A binder for this site has to solve two chemical problems at once. The target, phosphoglycolate phosphatase from Lysinibacillus sphaericus, presents helices and loops on which aromatic rings, prolines and alanines lie among lysines and other polar groups. Covering the oily patches can be rewarding, but polar groups that lose their water need new partners. The starting design, a 90-residue minibinder, meets this surface with a sheet and its loops.

Target sequence: MPLELITLYKKISDENINEIKVFQDTLKVIEFLANENKIITIYTGKDWHRAKKILSYLEIDHYFDYILTSDKVEYPKPHPQGIFQIIKKFDVSPSKTLFIGDSAYDVYSSNAAKIDSVLVTWKKSMGQVQQLKPKYICSTPLELFKC

Starting binder sequence: MIEKIEVYDFDDRLQIVIVLRDDDGNRYYITVAIDKDENGKVYEVTITLVNANGRPLTEKERKKLLKIAKKIAKELAKEYPNAEFTIEDA

Predicted structure:
């Protein structure tokens, strides 16, 4: 079964219905993966305190089997160390691992680790997207079901 | 100049990370993924060139890293003559 990495940087604004729908649809994907017994982890550039605060606020921390934060890695992205730490922790194959991220650093780190990546673009203009080499590009959370 | 070599052994793949530093103190990675089939035979070697600062490599930077990567590929091809070799930018 593939190991899947999900990075959540989203703030939810009560004033933005599109952001609420994006968050709700992202939860549908997370719940589907959990029901399929996939290993779901977070690898974030945020430190532990900030990451935990966000996940607790959104009431989604229980979906994740592991959270790797910037203060827990020796070499940050684009170095593949963080990805390899997660893969070894769960004793899974790199070939069965998917990294889902929203930044160039996510794609570079995934390519350096030779794992499949999904670049998600729903947060902002992605003028750099055509220069990046993710395996998949998703413009909405529900497109993640096609991966 | 090679600063460090890291090795990560997975069942179906050996991952090597080479940390390089140039004379100006810029850091780069060359990663080597050696993929094995179910019988333990190496069928593919992928070498990836990475700028540690998260920017694309310039042509000059790419040429320098590619020179090293080609040497690595040449030596590994002696050990794995039937494997498919690829060198690419991250």
């Amino acid at each position: 079964m593939p190991l899947e990495l999900i990075t959540l940087y989203k703030k939810i604004s009560d004033e933005n219905i599109n952001e609420i729908k994006v968050f709700q649809d992202t939860l549908k994907v997370i719940e589907f993966l959990a029901n399929e017994n996939k290993i779901i982890t977070i690898y974030t550039g945020k430190d532990w305190h900030r990451a935990k605060k966000i996940l607790s606020y959104l009431e989604i921390d229980h979906y994740f089997d592991y959270i790797l934060t910037s203060d827990k890695v020796e070499y940050p992205k684009p170095h593949p160390q963080g990805i390899f730490q997660i893969i070894k922790k769960f004793d899974v194959s790199p070939s069965k691992t998917l990294f889902i991220g929203d930044s160039a650093y996510d794609v570079y780190s995934s390519n350096a680790a030779k794992i499949d990546s999904v670049l998600v673009t729903w947060k902002k203009s992605m003028g750099q997207v055509q220069q990046l080499k993710p395996k998949y590009i998703c413009s909405t959370p529900l497109e993640l079901f096609k991966c | 100049m090679i600063e460090k070599i890291e090795v990560y052994d997975f069942d179906d793949r050996l991952q090597i990370v080479i940390v390089l530093r140039d004379d100006d103190g810029n850091r780069y990675y060359i990663t080597v993924a050696i993929d094995k089939d179910e019988n333990g035979k190496v069928y593919e070697v992928t070498i990836t060139l990475v700028n540690a600062n998260g920017r694309p490599l310039t042509e000059k930077e790419r040429k320098k890293l590619l020179k090293i990567a080609k040497k690595i590929a040449k030596e590994l091809a002696k050990e794995y003559p039937n494997a498919e070799f690829t060198i690419e930018d991250a």

None of these binders has been made or tested, so every structure and outcome here is a prediction. Each trial mutates the parent, meaning the best design so far.

Q: What happens with tryptophan in place of both Asp35, on the binder's third strand, and Asn51, on its fourth?

A: The modelled interaction stays about the same, and the starting design remains the parent. Trp35 rests against the target's Lys114 but gives up the aspartate's salt bridge to it. Trp51 reaches the target's Tyr105 and Tyr108, where asparagine only grazed Pro78. Hydrogen bonds elsewhere also change, with binder Asp12 losing its link to target Ser93. Gains and losses may simply cancel.

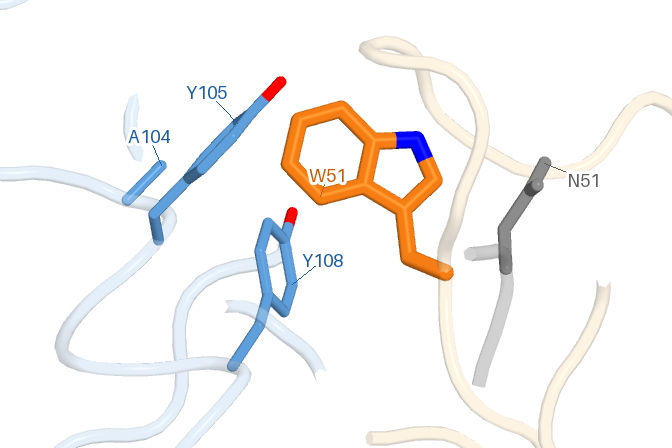
Tryptophan in place of Asn51 near target Ala104, Tyr105 and Tyr108, with the old side chain gray, the new one orange and the target blue. Each close-up shows one of several predicted models, with close polar atoms joined by dashes; the discussion ignores those that don't recur across predictions.

Q: How does the binder fare with leucine in place of Glu6 and tryptophan in place of Ala33?

A: The pair is predicted to destabilize the complex severely, leaving no reliable binding arrangement. In the parent, Glu6 on the first strand hydrogen-bonds to the target's His79, which a leucine side chain cannot do. Ala33 on the third strand lies against the target's Lys114, where an indole may be too large. Either could be responsible.

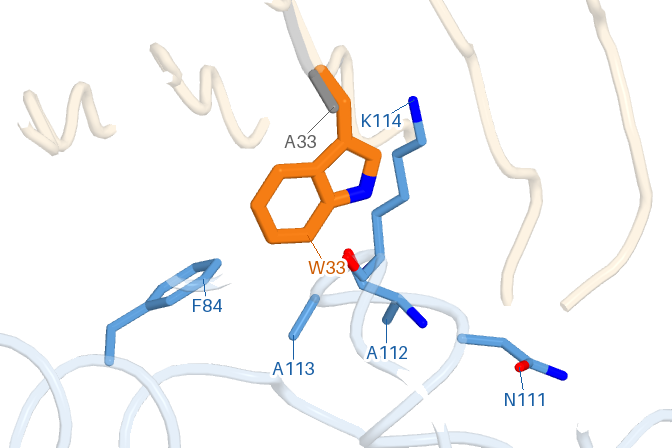
Tryptophan in place of Ala33, overlaid on the parent's pose near target Phe84, Ala112 and Lys114.

Q: What about tyrosine in place of Phe10, with glutamate in place of Asp35?

A: This variant comes out far behind in the prediction and cannot be placed with confidence. The parent's Phe10, on the first strand, nestles among the target's Phe84, Ile87, Lys88 and Pro94, a largely nonpolar setting that might leave a hydroxyl unpartnered. Glutamate keeps the charge that pairs Asp35 with target Lys114, but changes its reach. Two conservative mutations can evidently add up to a large predicted loss.

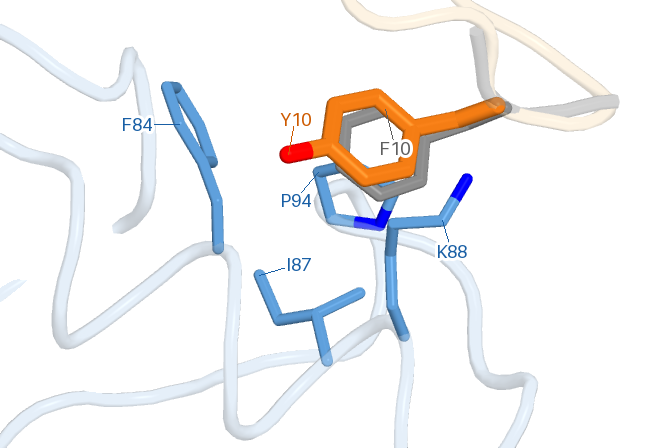
Tyrosine in place of Phe10, overlaid on the parent's pose among target Phe84, Ile87, Lys88 and Pro94.

Q: Suppose we put asparagine in place of Tyr29 and glutamine in place of Ala90?

A: The modelled interaction gets much weaker, with no trustworthy pose. Tyr29, on the parent's third strand, leans on the target's His79, and asparagine offers far less surface. Ala90, the binder's terminal residue, touches the target's Tyr108 and hydrogen-bonds through its backbone to Asn111. Glutamine might crowd that spot, though the two effects cannot be separated.

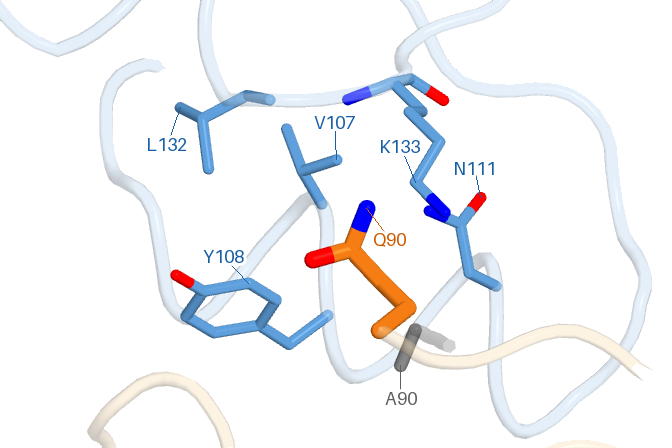
Glutamine in place of Ala90, overlaid on the parent's pose near target Tyr108, Asn111 and Lys133.

Q: What follows from serine in place of Asp12 and phenylalanine in place of Val50?

A: A large destabilization is predicted, and the binder's position becomes uncertain. The parent's loop residue Asp12 hydrogen-bonds to the target's Ser93 and Ser95, which a shorter, uncharged serine may do poorly. Val50 on the fourth strand fits against the target's Pro78 and Ala112, where there may be no room for a ring.

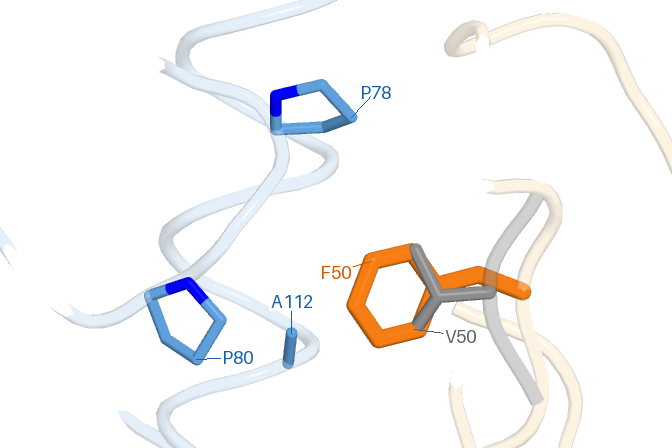
Phenylalanine in place of Val50, with target Pro78, Pro80 and Ala112.

Q: What does isoleucine in place of Asp89, on the fifth strand, do by itself?

A: The prediction is essentially level, so the parent is unchanged. Asp89 makes a backbone hydrogen bond to the target's Lys133, which Ile89 only brushes. The bonds from binder Asp12 to target Ser95 and from binder Ala90 to target Asn111 also disappear. None of these appears indispensable.

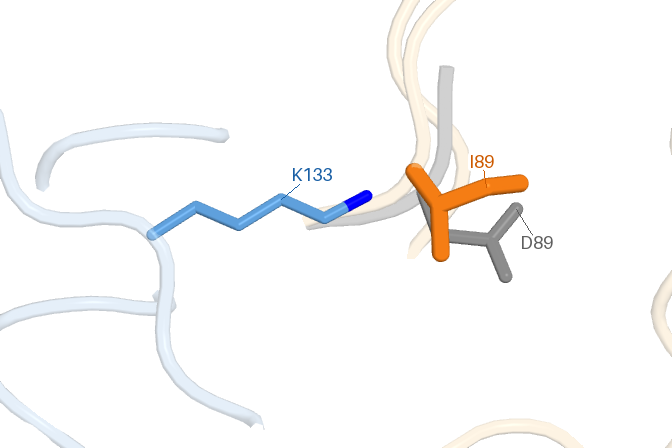
Isoleucine in place of Asp89, beside target Lys133.

Q: And isoleucine in place of Thr48, on the fourth strand?

A: This mutation is predicted to stabilize the complex, and the variant becomes the parent. Threonine hardly reaches the target's Asn111 and Ala112, whereas isoleucine settles against both and against Lys114. Both side chains branch at the beta carbon, which suits a strand. The likely benefit is that a larger, nonpolar group fills a gap while preserving that backbone preference.

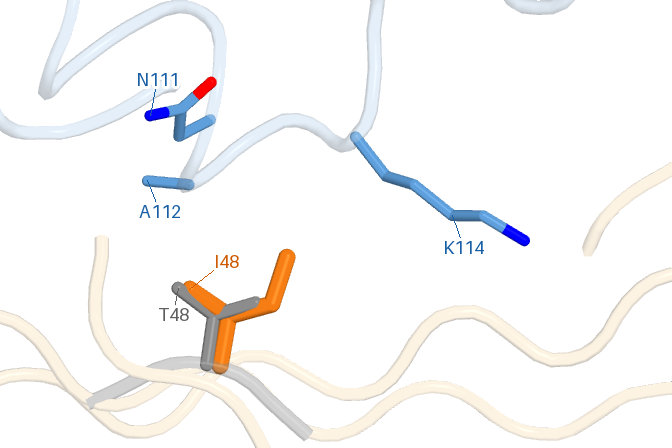
Isoleucine in place of Thr48, with target Asn111, Ala112 and Lys114.

Q: With Ile48 carried forward, what comes of histidine in place of Asp12 and asparagine in place of Tyr29?

A: The design falls far behind in the prediction, without a dependable pose. Histidine brings a bulky, mostly neutral ring to where aspartate bonds with the target's Ser93 and Ser95. Asparagine removes a ring that, in this parent, covers the target's Pro78 as well as His79. Both trials containing Asn29 fare badly, but each includes another suspect mutation.

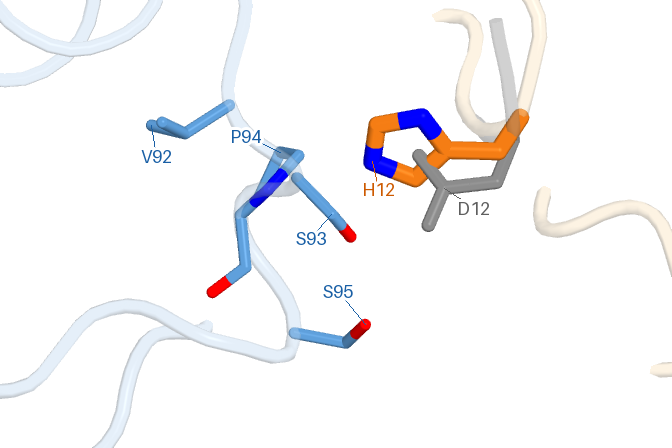
Histidine in place of Asp12, overlaid on the parent's pose near target Ser93, Pro94 and Ser95.

Q: What is the effect of glutamate in place of Arg13 and histidine in place of Val17, both on the second strand?

A: The complex is predicted to be much less stable, and no convincing arrangement emerges. The parent's Arg13 sits close to the like charge of target Lys114, so reversing it looks attractive. But the arginine also lies along the target's Pro94 and Lys114 and hydrogen-bonds to the backbone of Ala113 and Lys114, a donor role glutamate cannot fill. Histidine may also fit poorly where Val17 meets the target's His79 and Phe84.

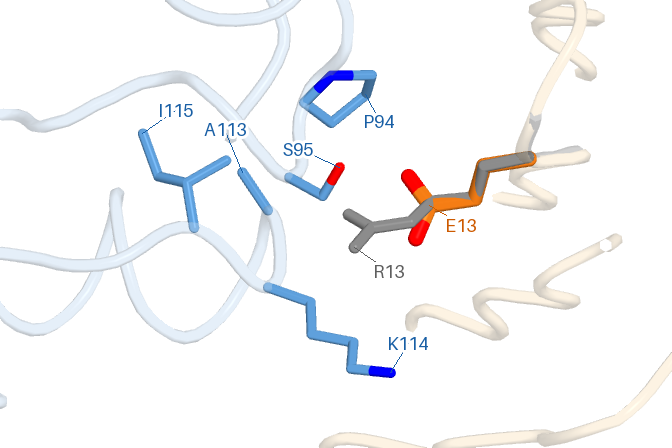
Glutamate in place of Arg13, overlaid on the parent's pose near target Pro94, Ala113 and Lys114.

Q: What if we use alanine in place of Arg13 and aspartate in place of Glu44?

A: The modelled interaction weakens sharply, and the pose is unresolved. Alanine removes the charge repulsion at position 13, along with the arginine's reach and hydrogen-bond donors. Glu44, on the parent's fourth strand, forms a salt bridge with the target's Lys114 that the shorter aspartate may struggle to keep.

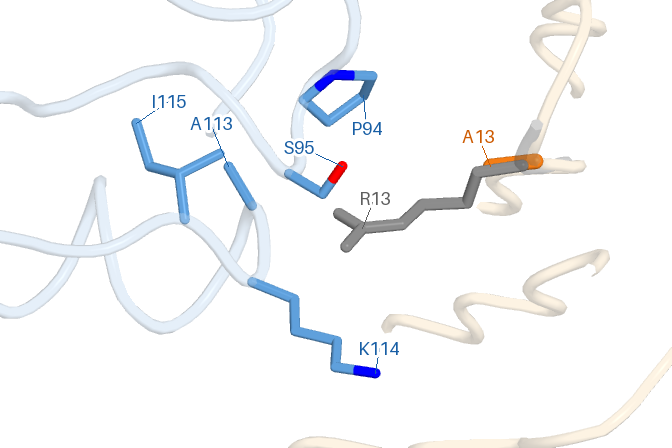
Alanine in place of Arg13, overlaid on the parent's pose near target Pro94, Ala113 and Lys114.

Q: How do methionine in place of Arg13 and lysine in place of the loop residue Asn53 compare with the parent?

A: They come out far behind in the prediction, and the binder shifts on the target. Met13 still touches the target's Pro94 but loses the contact with Lys114 and the bonds to the target's backbone. Lys53 retains the asparagine's backbone hydrogen bond to target Tyr105. This points toward position 13 as the cause, without isolating it: a long nonpolar chain seems an incomplete substitute for arginine.

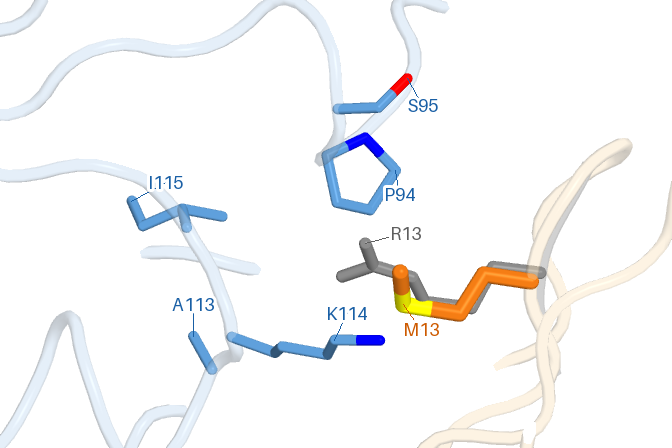
Methionine in place of Arg13, with target Pro94, Ala113 and Lys114.

Q: What about histidine in place of Phe10 and phenylalanine in place of the loop residue Arg55?

A: Severe destabilization is predicted, with no credible placement of the binder. Arg55 only skims the target's Tyr108 in the parent, while Phe10 is surrounded by the target's Phe84, Ile87, Lys88 and Pro94. As with tyrosine, a more polar ring may suit that pocket poorly, though neither replacement is tried alone.

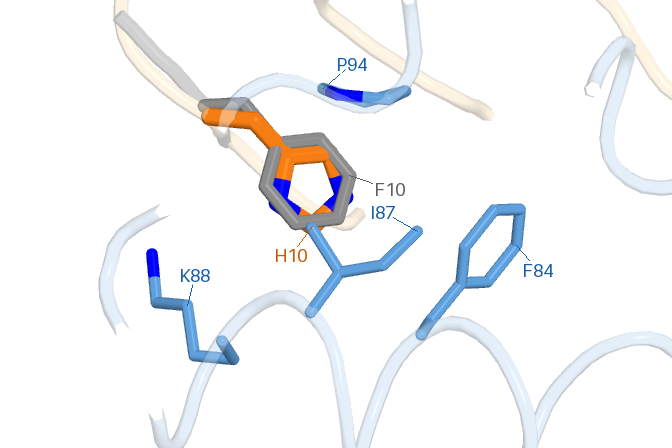
Histidine in place of Phe10, overlaid on the parent's pose among target Phe84, Ile87, Lys88 and Pro94.

Q: What does serine in place of Thr31, on the third strand, change?

A: The modelled interaction is about as strong as before, and the parent keeps Thr31. Serine preserves both the contact with the target's Ala112 and the hydrogen bond to its backbone, while binder Val17 gains a contact with target Pro80. The threonine's methyl group appears to contribute little.

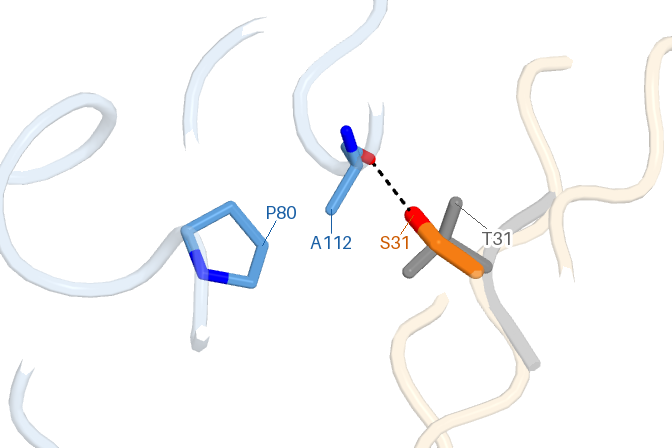
Serine in place of Thr31, with target Pro80 and Ala112.

Q: What happens with methionine in place of Asp12 as the only mutation?

A: It is predicted to destabilize the complex greatly, leaving the pose in doubt. Methionine cannot reproduce the aspartate's hydrogen bonds to the target's Ser93 and Ser95, and here no second mutation shares the blame. Earlier variants lose one bond or the other without a net cost, but all three replacements of Asp12 accompany large predicted losses. A compact carboxylate probably matters, whether for the serines or for the shape of its own loop.

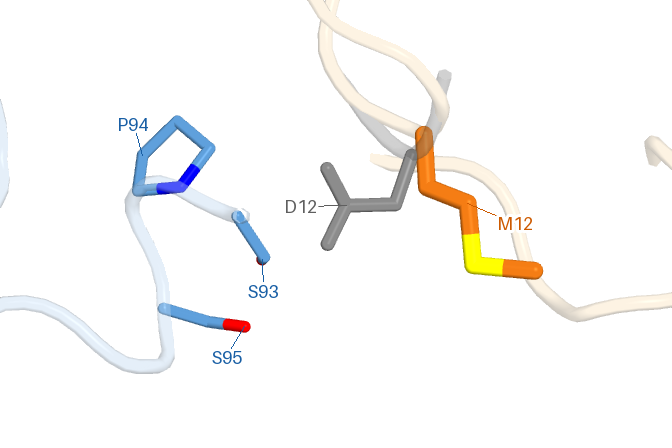
Methionine in place of Asp12, overlaid on the parent's pose near target Ser93, Pro94 and Ser95.

Q: What results from combining glutamate in place of Arg13 with lysine in place of Asn53?

A: The modelled interaction gets far weaker, and no pose can be trusted. The parent's Asn53 binds the target's Tyr105 through its backbone, which lysine can also do, whereas glutamate cannot supply Arg13's bonds to the backbone of target Ala113 and Lys114. Every trial that removes this arginine suffers, which suggests that its contacts outweigh the nearby like charge.

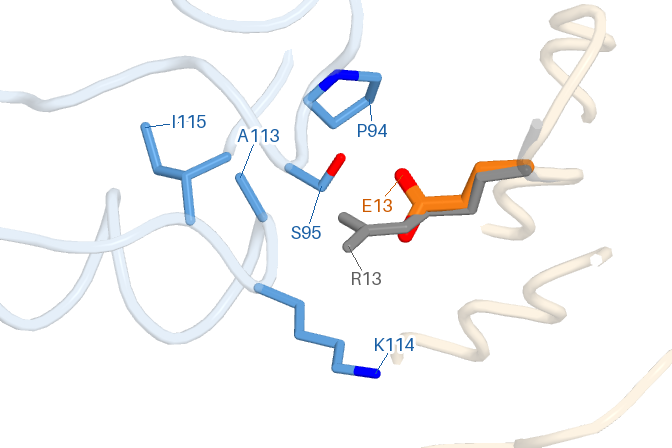
Glutamate in place of Arg13, overlaid on the parent's pose beside target Pro94, Ala113 and Lys114.

Q: Within one binder loop, what do glycine in place of Ala52 and alanine in place of Gly54 do?

A: The pair comes out ahead in the prediction, and both mutations join Ile48 in the new parent. Gly54 scarcely meets the target's Pro78, Tyr105 and Tyr108, but Ala54 sits snugly against them. Position 52 only grazes target Pro78 before and after, and binder Asn53 loses its backbone bond to Tyr105. The added methyl plausibly fills a hollow among the rings, although Gly52 may help by letting the loop adjust.

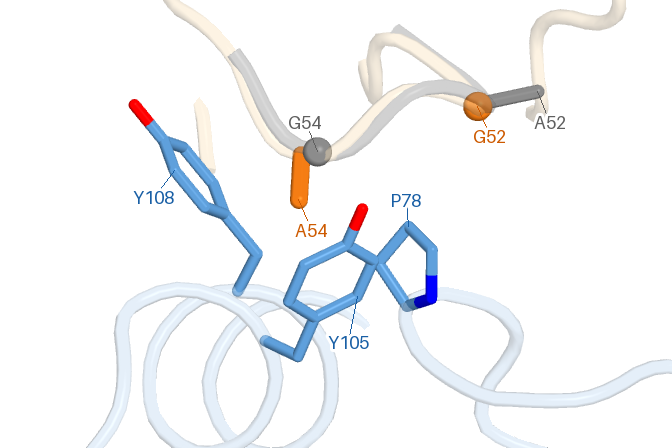
Glycine in place of Ala52 and alanine in place of Gly54, with target Pro78, Tyr105 and Tyr108.

Q: How does this parent respond to leucine in place of Lys4 and arginine in place of Glu44?

A: The predicted complex is heavily destabilized and has no well-defined arrangement. Lys4, on the first strand, forms a salt bridge with the target's Glu74 and rests on Tyr75, and leucine cannot keep the charge pairing. Arginine at position 44 puts a positive charge where the partner of target Lys114 used to be. Losing either salt bridge could contribute.

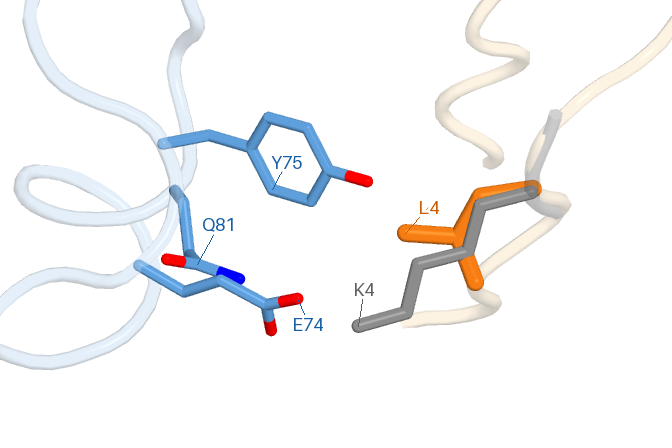
Leucine in place of Lys4, overlaid on the parent's pose near target Glu74, Tyr75 and Gln81.

Q: What about valine in place of Ala90?

A: The variant comes out far behind in the prediction. Valine still touches the target's Asn111 but loses the alanine's backbone hydrogen bond to it. Elsewhere, binder Ile48 parts from Asn111, Tyr29 from target Pro78 and Glu6 from its bond with target His79, while Glu6 and Thr31 pick up the target's Gln81 and Pro80, respectively. The terminal bond is also lost in the Ile89 variant without harm, so it hardly explains this result alone. Extra bulk may disturb the wider fit, as it might with glutamine.

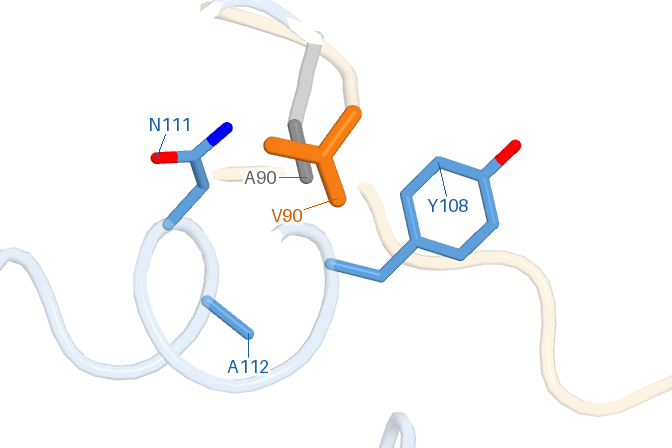
Valine in place of Ala90, with target Tyr108, Asn111 and Ala112.

The best design overall therefore carries isoleucine in place of Thr48, glycine in place of Ala52 and alanine in place of Gly54. It comes out far ahead of the start in the prediction, with a confidently modelled interface.

Final binder sequence: MIEKIEVYDFDDRLQIVIVLRDDDGNRYYITVAIDKDENGKVYEVTIILVNGNARPLTEKERKKLLKIAKKIAKELAKEYPNAEFTIEDA

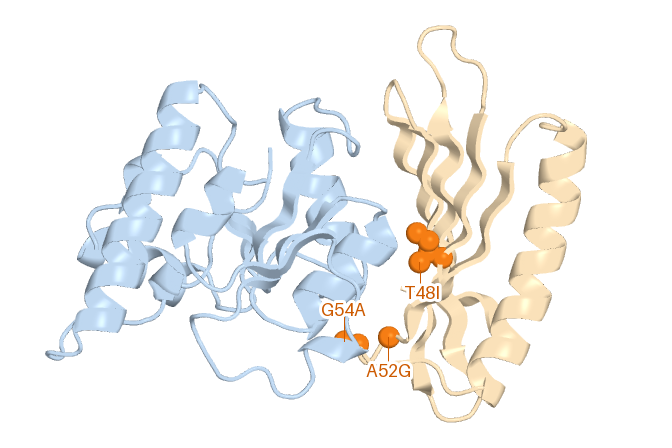
The whole final complex, with the target pale blue, the binder pale orange and the side chains that differ from the start as orange spheres.

For this target, the predictions favor modest nonpolar additions where contact is loose: isoleucine at binder position 48 against the target's Asn111, Ala112 and Lys114, and alanine at 54, together with glycine at 52, against Pro78, Tyr105 and Tyr108. They favor keeping aspartate at 12 for the target's serines and a small alanine at 90, while position 31 accepts either serine or threonine.

On the less direct evidence of paired mutations, they also favor phenylalanine at 10 in the pocket by target Phe84, arginine at 13 for the target's backbone, tyrosine at 29 over Pro78 and His79, and the salt bridges from binder Lys4 to Glu74 and from binder Glu44 to Lys114. The changes to avoid are polar rings in the nonpolar pocket, extra bulk where the fit is already close, and removing a charged residue without replacing the hydrogen bonds it makes.